The target is the bacterial DNA protection during starvation protein. Its binding site is formed mainly by two helical stretches and their adjoining loops, which present a mixture of aromatic, aliphatic and polar side chains.

Target sequence: MHPTRNDLPQDTRAAIVKLLNERLADAIDLQLQAKQAHWNVRGPHFISLHELFDKVSEEVTGFIDVIAERASALGGVAEGTLAAVSSRTTLPAYSLTISDGRDHVDALSKAIAAFGKQARAAIDQADSAGDANTADLFTQVSREVDKQLWFVEAHLEAKR

The starting design, a helical minibinder of 73 residues: RSLEEIMDEMEALEEELMEIIEALGEAAVALETAGGERRRALLRRIEYLKAEMKAILGRMDEAFEEYMRVLHQ

All structures and outcomes described here come from computation, and none from experiment. Each candidate is made from, and compared with, the best design so far, termed the template.

With I21→V, in the binder's first helix, predicted binding goes up. Valine keeps the contacts of isoleucine with target H45, S48 and H155, while binder M18 gains contacts with target A154 and H155. The smaller side chain may let the helix settle closer. This candidate becomes the template.

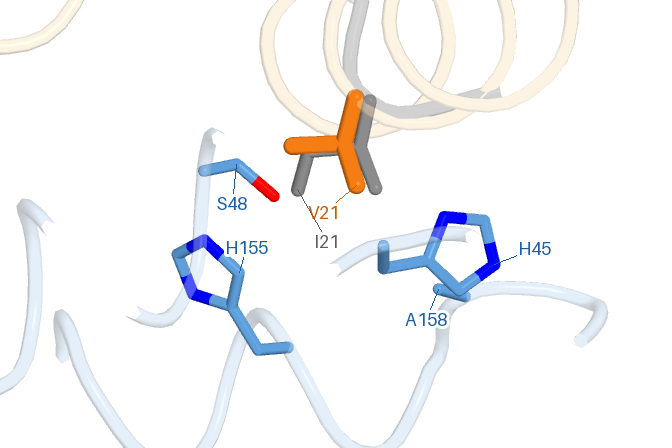
I21→V beside target H45, S48, H155 and A158, with the old side chain gray, the new one orange and target residues blue. In every panel, a dashed line is a polar contact in that particular model; the text goes by what most predictions agree on, which may be fewer bonds.

For binding to the target, K50→E in the second helix is predicted to be very harmful. The lysine lies against target I47 and forms a salt bridge with target E51, whereas the glutamate candidate cannot be placed reliably. Turning an attraction to E51 into a repulsion is the likely cause, and K50 is retained.

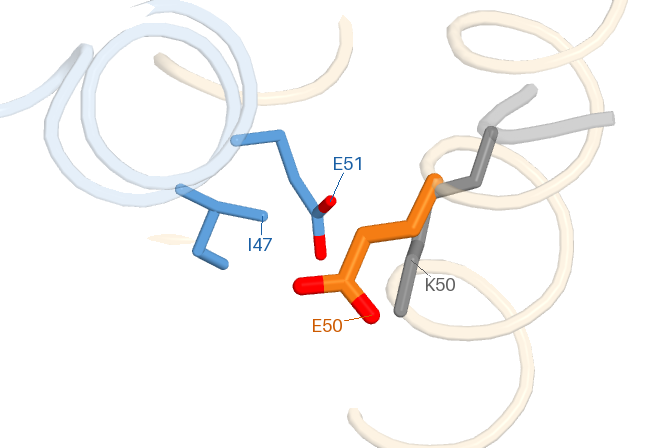
K50→E with target I47 and E51.

Following D61→S, also in the second helix, the modelled complex shows improved binding. Serine still rests against target K147 but exchanges the aspartate's salt bridge for a hydrogen bond. Because binder E65 already pairs with that lysine, a small neutral partner may serve better than a second carboxylate. S61 is carried forward.

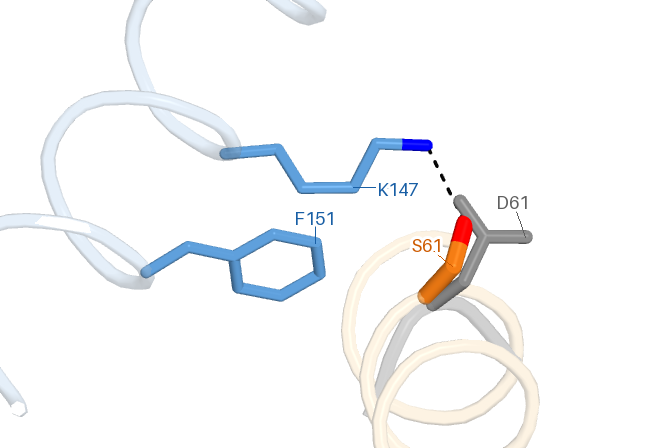
D61→S with target K147 and F151.

The K54→W candidate is expected to engage the target more strongly than the template does. Lysine has no persistent contact from this second-helix position, while tryptophan lies against target E51 and K55 and forms a hydrogen bond to E51. Its broad ring probably extends the interface by covering the aliphatic stems of these charged residues. W54 joins the template.

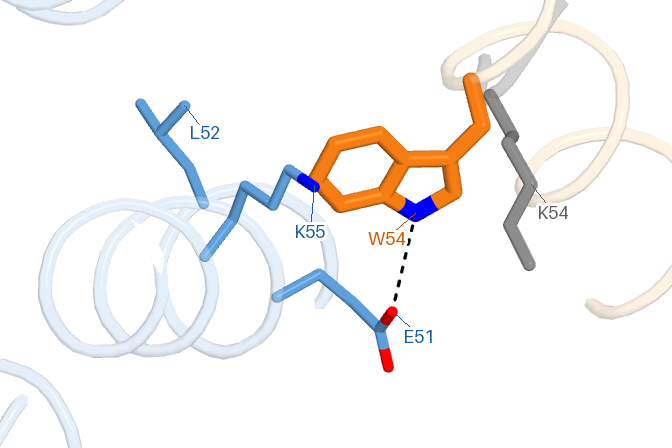
K54→W with target E51, L52 and K55.

With M60→V, in the second helix, predicted binding goes down sharply. Both side chains touch target W150 and F151, although binder S61 loses its packing against target K147 and binder K50 gains packing against target E51. A short, branched valine may fill the space beside the rings less well than flexible methionine, and it is less suited to a helix. M60 stays.

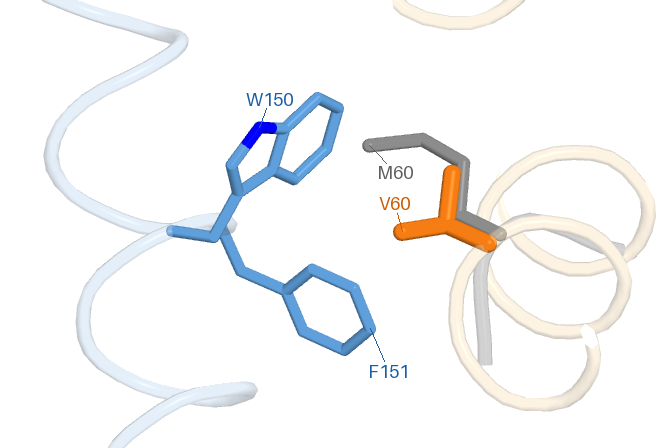
M60→V with target W150 and F151.

For computed binding, F64→L, one turn further along, is highly detrimental. Phenylalanine spans target D146, K147 and W150, whereas leucine reaches only W150. The binder also shifts, and its E65 loses the salt bridge to target K147, suggesting that the flat ring helps seat this end of the helix. The substitution is rejected.

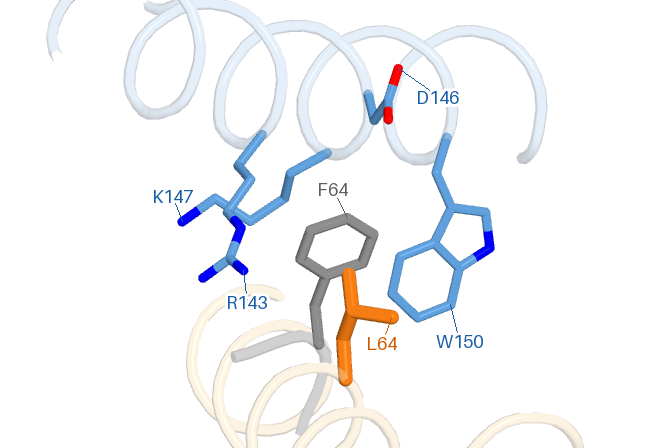
F64→L with target R143, D146, K147 and W150.

Following E14→A in the first helix and K50→R in the second, the complex shows essentially unchanged predicted binding. Binder position 14 only grazes target W150 with either residue, and arginine preserves both the contact with target I47 and the salt bridge to target E51. Binder A28 loses its contact with I47. The result is consistent with a need for positive charge at position 50, but neither substitution is adopted.

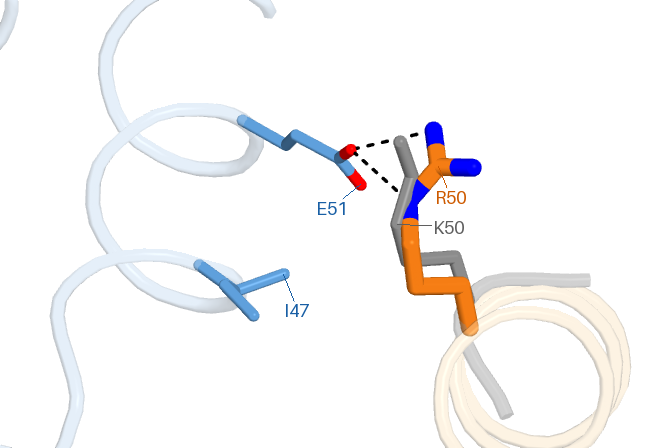
K50→R with target I47 and E51.

The M18→N candidate is predicted to engage the target about as strongly as the template does. From the first helix, methionine touches target A154, H155, E157 and A158, of which asparagine retains only A158. The lost packing apparently contributes little, and the template is unchanged.

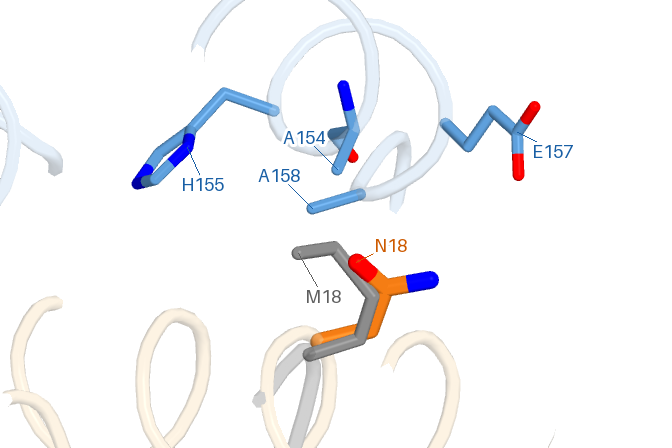
M18→N with target A154, H155, E157 and A158.

With M10→I, earlier in the first helix, computed binding falls steeply. Either residue lies against target W150. Binder F64 loses contact with target D146, while binder L24, K50 and W54 gain packing against target S48, E51 and L52, respectively. These changes do not readily explain so large a loss, though a branched side chain may fit W150 less well. M10 is kept.

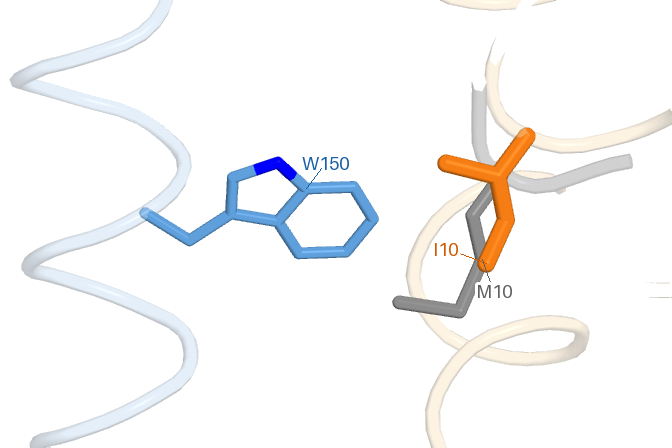
M10→I with target W150.

For predicted binding, combining L24→K in the first helix with F64→Y in the second is very damaging. In the template, L24 brushes target I47 and S48, and F64 rests on target D146, K147 and W150; the candidate yields no dependable bound arrangement. Either the new charge near I47 or the added hydroxyl could be hard to accommodate, but their effects cannot be separated. Both are discarded.

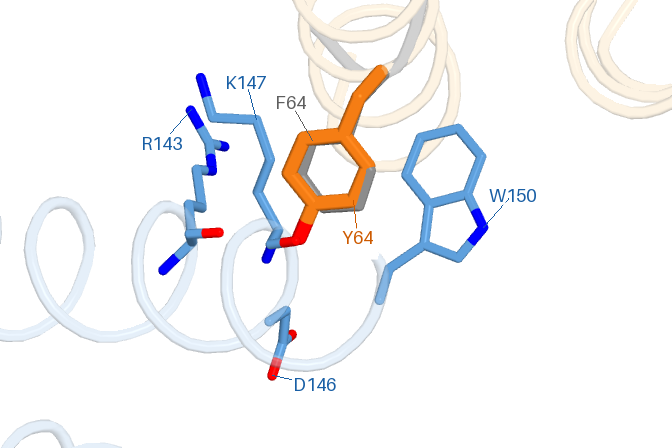
F64→Y, superimposed on the template's pose, with target R143, D146, K147 and W150.

Following E65→L in the second helix, modelled binding is severely impaired. The glutamate forms a salt bridge with target K147, and with leucine the binder's position becomes uncertain. Leucine offers the lysine's charged tip no polar partner, which may account for the loss. The template stands.

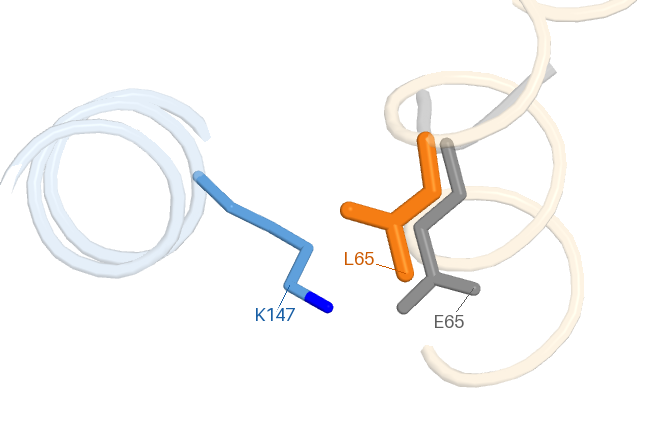
E65→L, superimposed on the template's pose, with target K147.

The M18→V candidate is expected to bind about as strongly as the template. Of the methionine's contacts, valine keeps only target E157, while neighbouring binder L17 gains one with target H155. This first-helix position again appears tolerant, and the substitution is not carried forward.

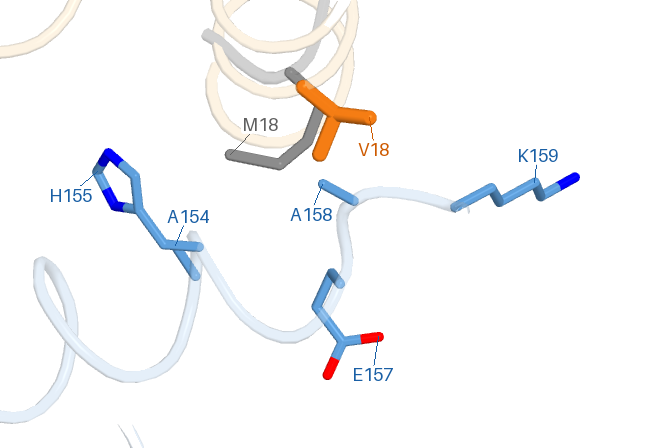
M18→V with target A154, H155, E157, A158 and K159.

With E65→N, predicted binding stays roughly level. A hydrogen bond to target K147 replaces the salt bridge. Set beside the leucine candidate, this suggests that binder position 65 needs a polar group but can do without a full charge. The template retains E65.

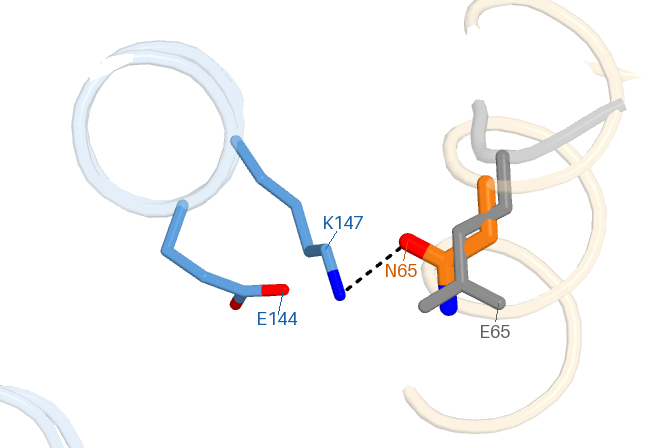
E65→N with target E144 and K147.

For binding to the target, M18→Q together with E65→D is predicted to be beneficial. Glutamine trades the methionine's packing for a hydrogen bond to the backbone of target A154, which binder L17 now also touches. Aspartate maintains the salt bridge to target K147, despite lying near the like-charged target E144. Neither substitution is tested alone, so the gain belongs to the pair, and both enter the template.

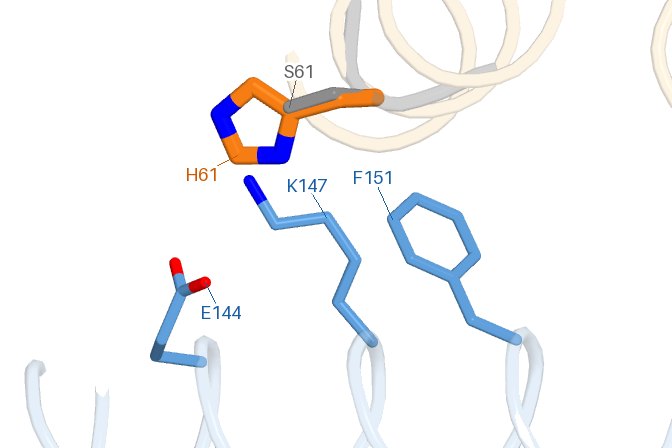
S61→H, superimposed on the template's pose, with target E144, K147 and F151.

That step is preceded in the series by E14→D with S61→H, made while the template still carries M18 and E65, following which the complex shows greatly impaired predicted binding. Binder E14, in the first helix, only skims target W150, whereas S61, in the second, packs against and hydrogen-bonds to target K147. The candidate has no reliable placement. Histidine may crowd K147, or aspartate may weaken the first helix, but neither effect is isolated and neither substitution is kept. The next template is therefore the one bearing Q18 and D65.

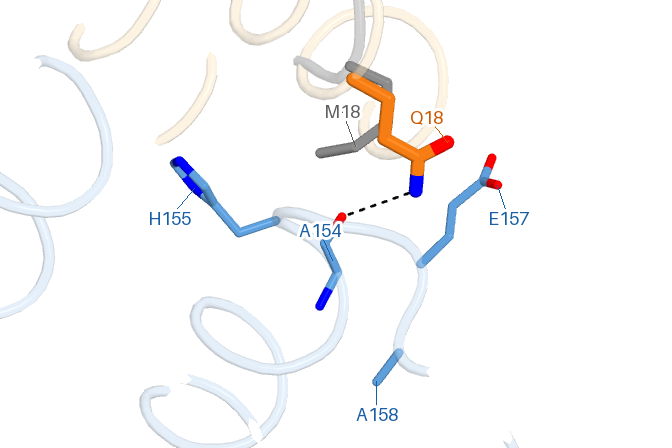
M18→Q with target A154, H155, E157 and A158.

The candidate with M7→E in the first helix and M53→Q in the second is predicted to engage the target more strongly than this template does. Binder position 7 has no lasting target contact before or after. Glutamine keeps the methionine's packing against target S48 and adds hydrogen bonds to the S48 backbone and to target H155. Binder W54 and L57 gain contacts with target L52 and H155, respectively, while W54 loses its hydrogen bond to target E51, and binder E14 and Q18 lose their contacts with target A154. The amide plausibly suits this polar patch, although a contribution from E7 cannot be excluded. Both substitutions are kept.

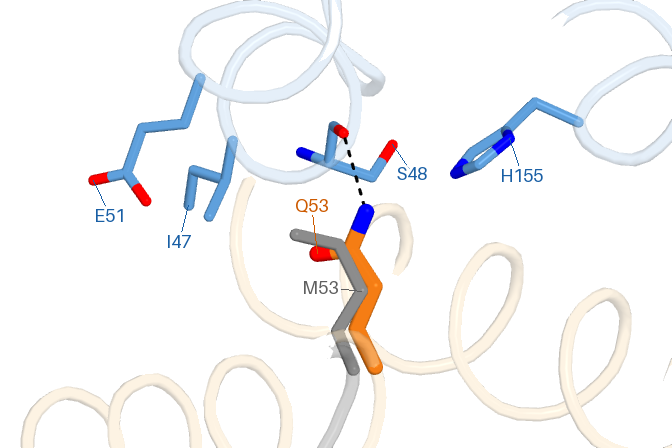
M53→Q with target I47, S48, E51 and H155.

This candidate is the best overall, with a confidently modelled interface and far better predicted binding than the starting design. It carries M7→E, M18→Q, I21→V, M53→Q, K54→W, D61→S and E65→D.

Final sequence: RSLEEIEDEMEALEEELQEIVEALGEAAVALETAGGERRRALLRRIEYLKAEQWAILGRMSEAFDEYMRVLHQ

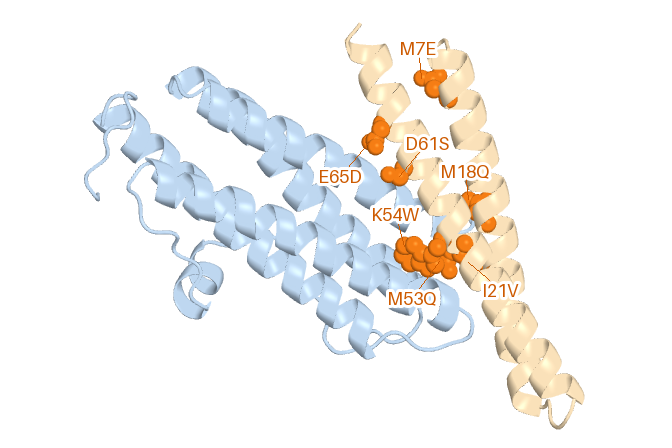
The final complex, with the target pale blue, the binder pale orange and side chains that differ from the start as orange spheres.

Taken together, the predictions favor a binder that covers target W150 and F151 with flexible methionines at positions 10 and 60 and a phenylalanine at 64. Around target E51, they favor a positive residue at binder position 50 and tryptophan at 54. Target K147 is best served by serine at binder position 61 and an acidic or amide side chain at 65. Near target S48 and H155, a compact valine is preferred at 21, and glutamine at 53 is supported as one of a pair of substitutions, while position 18 accepts varied side chains. The predictions disfavor β-branched residues at 10 and 60, leucine at 64 or 65, and a negative charge at 50, as well as the combinations of K24 with Y64 and D14 with H61.